A phenylalanine on one of the target's helices was the landmark of this site, an aromatic ring with an arginine and a lysine close by. The target was a DUF4166 domain-containing protein from Sphingobacterium, possibly just one domain of it, and the starting design was a 63-residue minibinder.

Target sequence: MANKTISPAQQRVRAAFKVGQAFLAPLHGLIKKGFAETARRKRSLPAGLALGYTLQVAIKHEAKGPVVDPSLVRLSDGSLPGVYMPELRRYADRIELTHDSDNAALFGEDDRLTLCAYQVDKGYAFVNEQIWQRREGKVIVPIPEGFRDDGFHLYLLVSNRNGLKYSRSNYLGYSTK

Starting binder: MKITITSKSGRKIEGVFDGPDPPDEAVIDYFLDKIQKVDDPLSERDYLQAAIAVYGRMMAARQ

Modelled complex:
Amino acid sequence: MANKTISPAQQRVRAAFKVGQAFLAPLHGLIKKGFAETARRKRSLPAGLALGYTLQVAIKHEAKGPVVDPSLVRLSDGSLPGVYMPELRRYADRIELTHDSDNAALFGEDDRLTLCAYQVDKGYAFVNEQIWQRREGKVIVPIPEGFRDDGFHLYLLVSNRNGLKYSRSNYLGYSTK
Amino acid sequence: MKITITSKSGRKIEGVFDGPDPPDEAVIDYFLDKIQKVDDPLSERDYLQAAIAVYGRMMAARQ
């Protein structure tokens, strides 16, 4: 039955929402924590902030419709600094990020690093459960059996030890093998 | 679930969505249709901000 015509502007928003929400769904728990600081400051909600950024910044418009560009997605935001000179290394059963923790002005030596390995096509994201502090100069995310041939988009989040403050997440690249 | 959003023109738009397990898209579509009826003309940015607001409240309510 023919209802009211949906405007082209509304149609574009519905299409972008569909792909953006689907991209973020496996990351909901991480986003809830990672945007909590900014959400409190702005009197807003973490999921809305993450989706809003994704829809406004991370959508590419292709011939077949909108798609999310993982390199433009943010999983956290806040007041903490990231890390200096991050480098990724892929092993058979894990991915390791190293960074230069010796540089001056690191006022968060016990800040905690979270490395997120996101397999977009399967909708699975893995994070380190082991605590890695900024001063250690590395963080390792294990890759479960069954995913060790998969590629991952990698994001780094930094929080203070009590989890109340976050960095803006850093997209580190795509890891194959 | 009961969600109130504010349109571009400042009007409060209230909807009650009480389906047994509504998909996220259905709730968003419902509120975007309501806004289209109340505020005319609306830009893509206006629809975007409304969708973001509804989604944020929806996810917070689902804890």

The structures and effects described here were all computational, with a prediction rather than an assay deciding each outcome.

The binder presented two helices. On the first, Ile28 met that landmark, the target's Phe17, while Glu25, Asp29 and Leu32 lay against the target's Lys18, Arg14 and Gln10, respectively. The second ran from Glu44, paired with the target's Arg12, through Tyr47, Leu48, Ile52 and Tyr55 to Met59, beside the target's His28. Each mutant was made from the template, meaning the best design up to that point, and compared with it.

Relative to the template, Glu25→Gln + Ala51→Leu + Ile52→Phe made the predicted interaction much weaker. The mutant could not be placed on the target with confidence. In the template, Glu25 had rested against the target's Lys18, Ala51 had grazed its Val13, and Ile52 had covered its Gly48 and Gly52. Glycines let a neighbouring helix come very close, so two larger side chains may have crowded the interface, but no single substitution could be blamed.

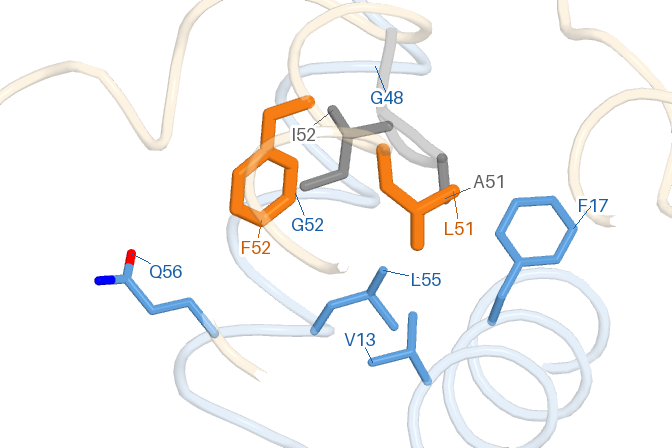
Ile52→Phe and Ala51→Leu with the target's Val13, Phe17, Gly48 and Gly52, showing old side chains in gray, new ones in orange and target residues in blue. These views use one predicted model apiece and draw its polar contacts as dashes; only those that persist from model to model count as bonds in the text.

For the Asp29→Asn + Glu44→Ser mutant, binding was expected to be stronger than the template's. Asn29 still lay along the target's Arg14, though without the salt bridge, and Ser44 gave up the hold on the target's Ala9 and Arg12. The binder shifted, bringing its Leu32 against the target's Val13, Arg14 and Phe17, while its Tyr47 and Leu48 lost some contacts. The new seating may have paid for the lost charge pairs, although the two substitutions could not be separated. This mutant became the template.

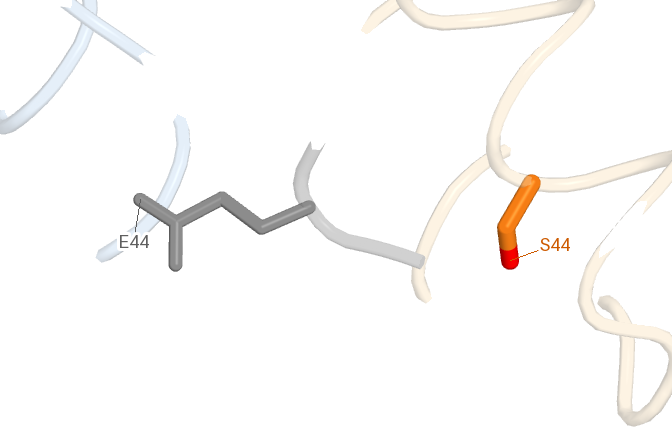
Glu44→Ser, with the old binder laid onto the new pose and no target residue near enough to draw.

The predicted effect of Met59→Lys + Gln63→Asp was weaker binding. Lys59 kept methionine's contacts with the target's His28 and Ala47. At the binder's tip, Gln63 had hydrogen-bonded to the target's Lys32, whereas Asp63 made a salt bridge to it and a hydrogen bond to its His28. The contacts looked richer and so did not explain the decline; partly burying a lysine was one possible cost.

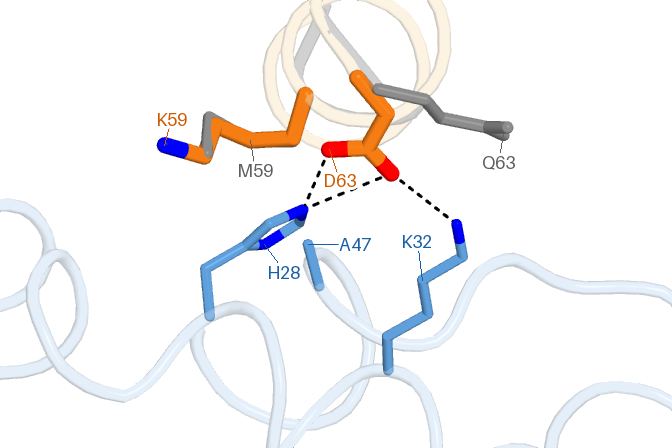
Met59→Lys + Gln63→Asp with the target's His28, Lys32 and Ala47.

Met59→His on its own gave a binder predicted to be looser than the template. The histidine still touched the target's His28 and Ala47 and added a hydrogen bond to the former. Perhaps a rigid, polar ring fitted there less comfortably than a flexible methionine, and the hydrogen bond did not make up the difference.

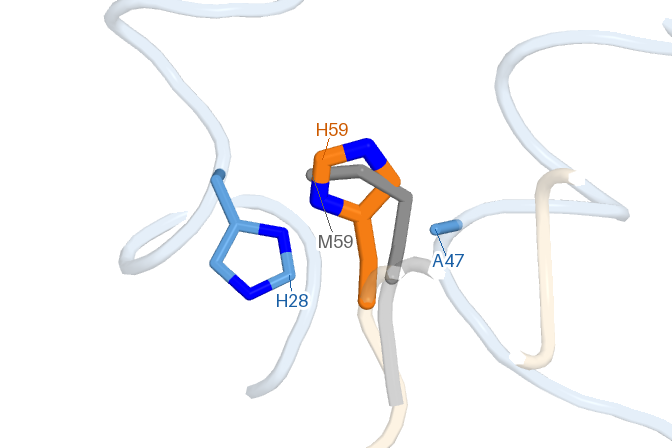
Met59→His with the target's His28 and Ala47.

For Leu32→Asn, computed binding was far lower. In this template, the leucine on the first helix nestled among the target's Val13, Phe17 and the stem of Arg14; with asparagine, no reliable pose emerged. Asparagine is similar in shape but polar, and a poorer helix former, so the result suggested that this spot needed a hydrophobic side chain.

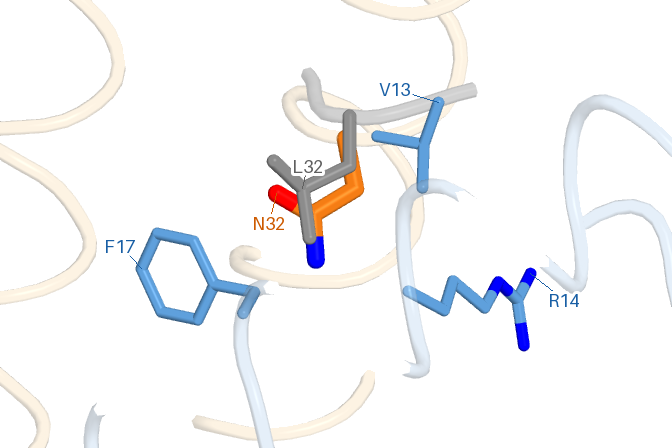
Leu32→Asn, with the mutant laid onto the earlier design's pose, beside the target's Val13, Arg14 and Phe17.

Relative to the template, Met59→Glu left the modelled interaction neither stronger nor weaker. Glu59 kept the target's Ala47 but let go of its His28, and the binder's Arg57 settled against the target's Leu45. Position 59 therefore did not have to be hydrophobic. An acid may have been tolerated because the target's Lys32 lay in the neighbourhood. Methionine stayed in the template.

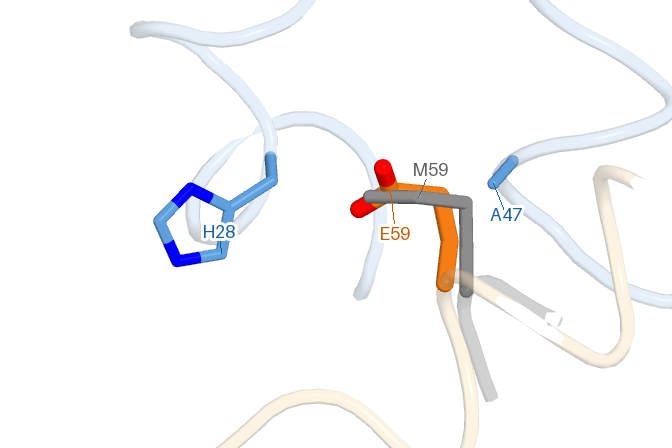
Met59→Glu with the target's His28 and Ala47.

With Lys37→Glu, we expected binding stronger than the template's. The lysine, on the first helix, had only brushed the target's Gln10. The glutamate hydrogen-bonded to that residue and formed a salt bridge with the target's Lys4, while the binder's Arg57 again met the target's Leu45. Reversing the charge plausibly turned an unfavourable approach to the target's basic N-terminal segment into an attractive one. Glu37 was carried forward.

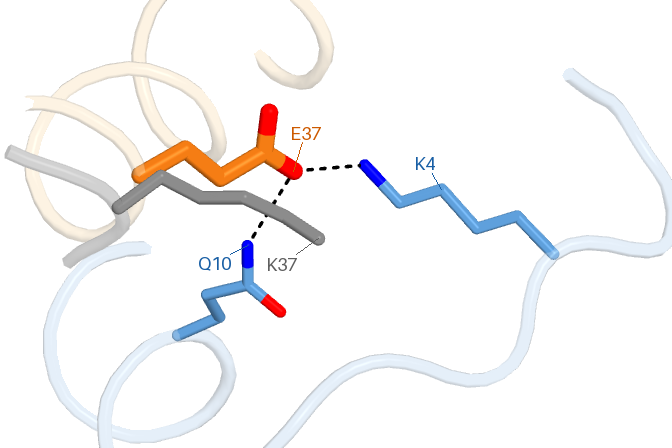
Lys37→Glu with the target's Lys4 and Gln10.

The modelled effect of Ala51→Leu, this time alone, was much weaker binding. Both side chains touched the target's Phe17 from the second helix, but with leucine the binder moved. Its Leu48 reached the target's Val13, its Leu32 lost that residue, and its Asp33 came away from the target's Gln10. The larger side chain probably acted as a wedge where there was room for little more than a methyl group, which also fitted the earlier triple mutant.

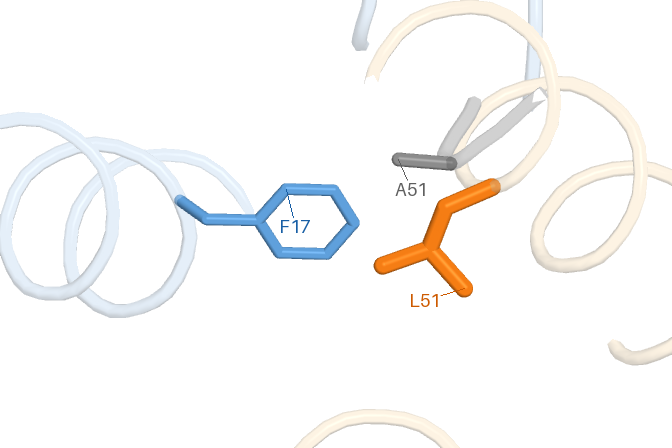
Ala51→Leu with the target's Phe17.

Tyr30→Ile + Arg62→Gln produced a far looser binder in the prediction. Tyr30 had lain against the target's Met1, a contact that isoleucine did not keep, and Gln62 merely skimmed the target's His28, where arginine had made no lasting contact. The binder's Ile52 gained the target's Gly52, but its Leu32 slipped off the target's Val13 and Phe17. The damage seemed to centre on the first helix, though either substitution could have contributed.

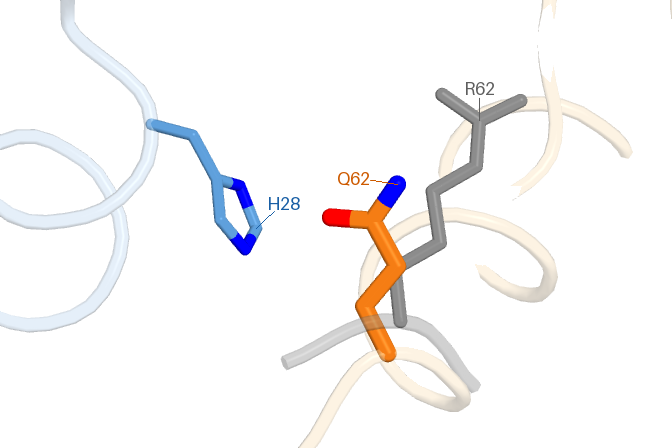
Arg62→Gln with the target's His28.

For Tyr30→Met, predicted binding was also far lower, showing that losing the tyrosine was enough. The contact with the target's Met1 vanished, as did those from the binder's Gln36 to the target's Val13 and from Glu37 to its Gln10. New contacts, including a salt bridge from the binder's Asp33 to the target's Lys4, did not compensate. A touch at a chain end hardly explained so large an effect, so the ring may also have supported the binder's own fold.

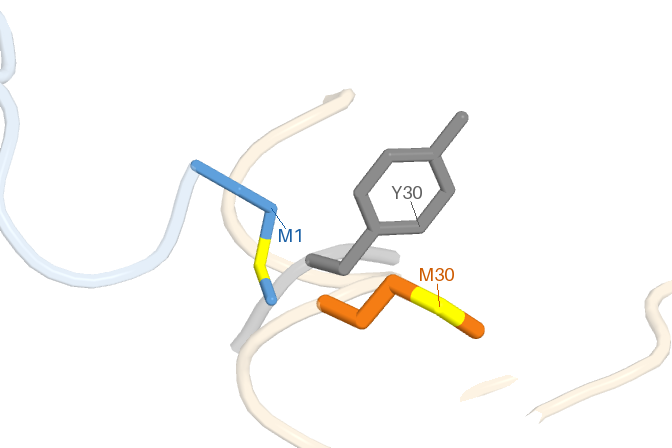
Tyr30→Met with the target's Met1.

Relative to the template, Ser44→Glu made the computed interaction stronger. Serine had made no persistent contact, whereas the restored glutamate reached from the second helix to form a salt bridge with the target's Arg12. The binder shifted again: its Leu32 left the target's Val13, Arg14 and Phe17, and its Asp24 arrived at the target's Phe17 and Gln21. In hindsight, the earlier double mutant may have gained despite the serine, although the background had changed since. Glu44 rejoined the template.

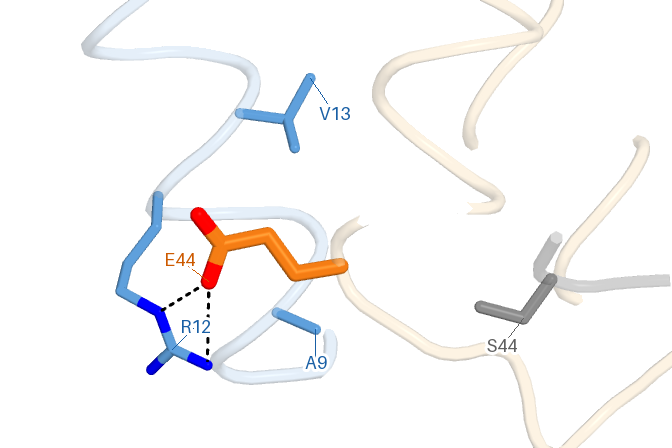
Ser44→Glu, with the old binder laid onto the new pose, beside the target's Ala9, Arg12 and Val13.

For the Leu48→Ser mutant, expected binding was much weaker than the template's. Leucine had reached across to the target's Leu55 and Gln56, while serine touched only its Val13. The binder's Ile52 picked up the target's Leu55, but Glu25 and Leu32 on the first helix lost contacts. A small hydroxyl side chain presumably left a hydrophobic gap that unsettled both helices.

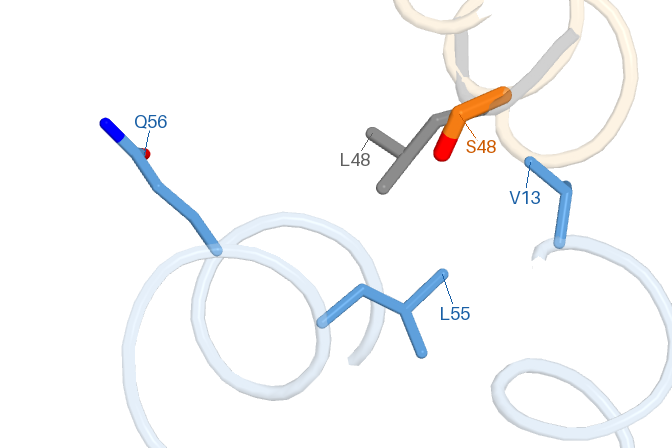
Leu48→Ser with the target's Val13, Leu55 and Gln56.

The predicted effect of Glu44→Tyr + Leu48→Val + Ala60→Pro was much weaker binding. Tyr44 touched the target's Arg12 and Val13 and hydrogen-bonded to its His61, but the salt bridge was gone. Val48 kept the target's Leu55 without reaching Gln56, and Pro60 lost alanine's contact with the target's Leu45. The binder's Asp24 also disengaged. A lost charge, a shortened side chain and a proline late in a helix were all credible causes.

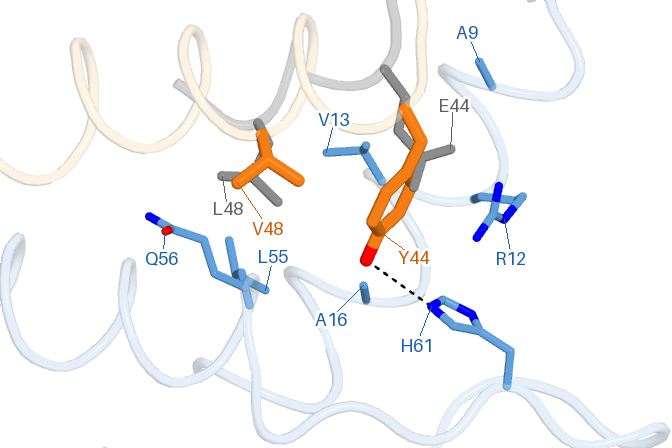
Glu44→Tyr and Leu48→Val with the target's Arg12, Val13, Leu55, Gln56 and His61.

Asp24→Pro + Ile28→Val + Arg57→Lys yielded a binder predicted to be tighter than the template. Pro24 kept aspartate's contacts with the target's Phe17 and Gln21, minus the hydrogen bond. Val28 still met that same Phe17, and Lys57, like arginine, only grazed the target's Leu45. Proline suits the beginning of a helix and offers an aromatic ring a nonpolar face, which may have helped, but the credit belonged to the set. All three were carried forward.

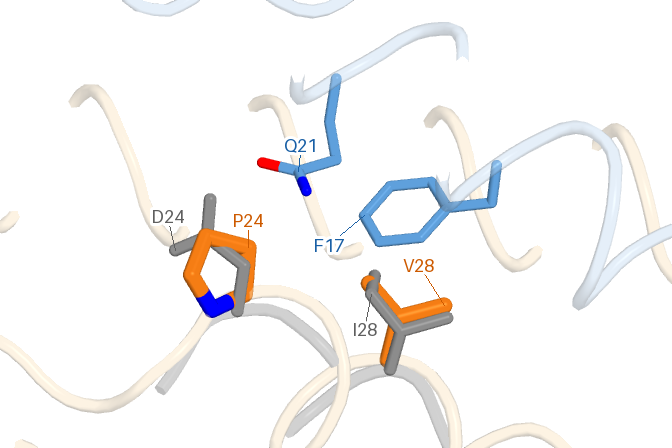
Asp24→Pro and Ile28→Val with the target's Phe17 and Gln21.

For Glu44→Lys, modelled binding was lower. The salt bridge to the target's Arg12 disappeared, and lysine found no stable partner, as one would expect of like charges. The binder moved much as it had with serine there, its Leu32 returning to the target's Val13, Arg14 and Phe17 while its Pro24 and Glu25 left that ring. The acid at position 44 seemed to help set the whole pose.

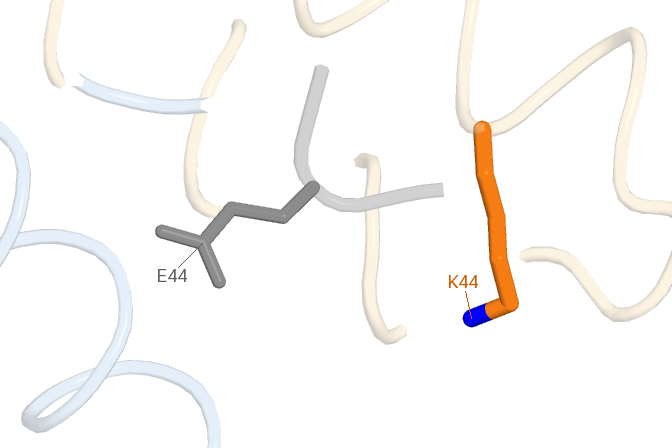
Glu44→Lys, with the old binder laid onto the new pose and no target residue near enough to draw.

Relative to the template, Glu44→Asp left the predicted interaction about the same. The shorter acid still formed the salt bridge with the target's Arg12, though it now leaned on the target's Ala9. Taken with serine and lysine, this suggested that charge mattered more than length. The template kept glutamate.

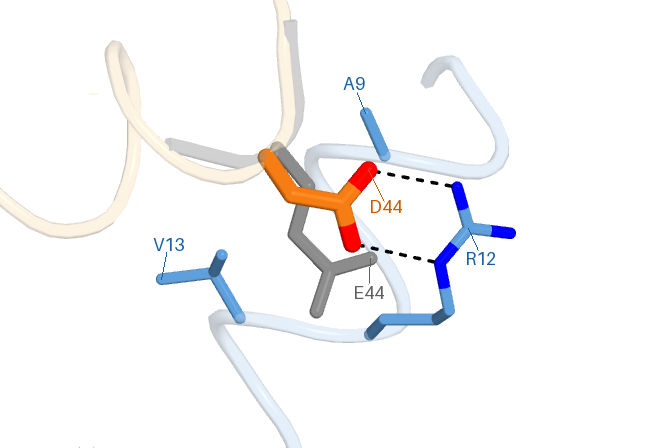
Glu44→Asp with the target's Ala9, Arg12 and Val13.

With Gln49→Trp, we expected binding on par with the template's. Glutamine, on the second helix, had hardly reached the target's Gln56, and tryptophan lay properly against it. Covering a polar residue at the rim apparently earned little, and the substitution was not kept.

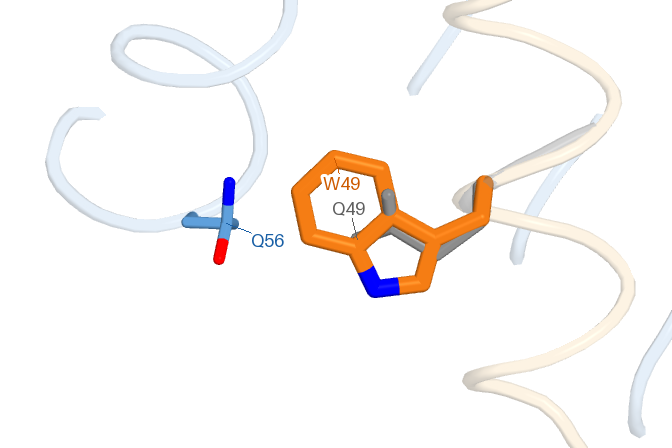
Gln49→Trp with the target's Gln56.

The computed effect of Glu37→Asp was no real change in binding. Glu37 by now only brushed the target's Lys4, and aspartate formed a salt bridge to it. The binder's Asp33 also turned to that lysine, abandoning the target's Arg14, against which the binder's Asn29 gained a backbone hydrogen bond. The gains and the loss appeared to cancel, and glutamate stayed.

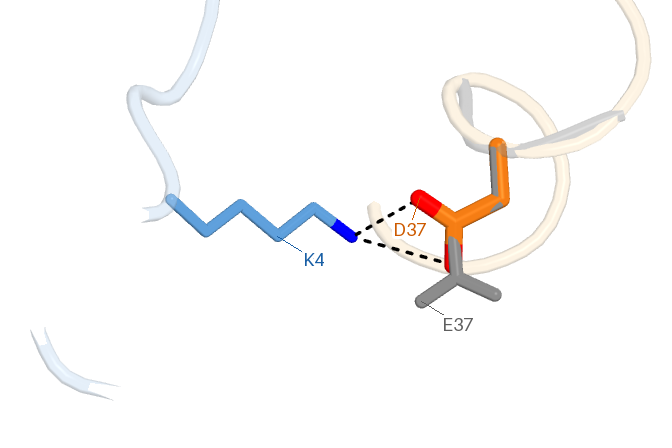
Glu37→Asp with the target's Lys4.

The best design overall differed from the start by Asp24→Pro + Ile28→Val + Asp29→Asn + Lys37→Glu + Arg57→Lys. It was predicted to bind far better than the starting binder, with a confidently modelled interface.

Final binder: MKITITSKSGRKIEGVFDGPDPPPEAVVNYFLDKIQEVDDPLSERDYLQAAIAVYGKMMAARQ

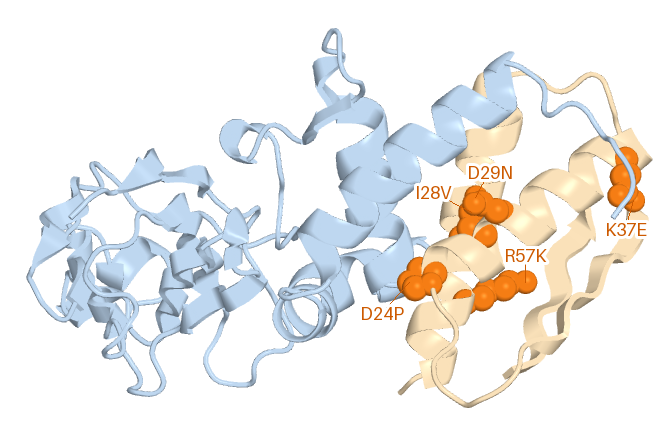
The final complex, with the target in pale blue, the binder in pale orange and side chains that differ from the start as orange spheres.

The predictions favoured a closely fitted, largely nonpolar centre. The target's Phe17 was surrounded by the binder's Pro24, Glu25, Val28 and Tyr55, while Tyr47 covered the target's Ala9, Gln10 and Val13, and Ile52 lay over its glycines, though none of these was tested alone. Single substitutions argued for leucine rather than a small polar residue at binder positions 32 and 48, a small side chain at 51, and tyrosine at 30.

Around that centre, the predictions favoured acids facing the target's basic residues: glutamate or aspartate at binder position 44 for Arg12, and at 37 near Lys4. In the final model, the binder's Asp33 also paired with the target's Arg14, and its Gln36 hydrogen-bonded to the target's Gln10 and the backbone of Thr5 and Ser7. Position 59 accepted methionine or glutamate, and tryptophan at 49 added nothing. What the predictions disfavoured was lysine at 37 or 44, histidine at 59, extra bulk at 51, and removal of the hydrophobic side chains at 32 and 48 or the ring at 30.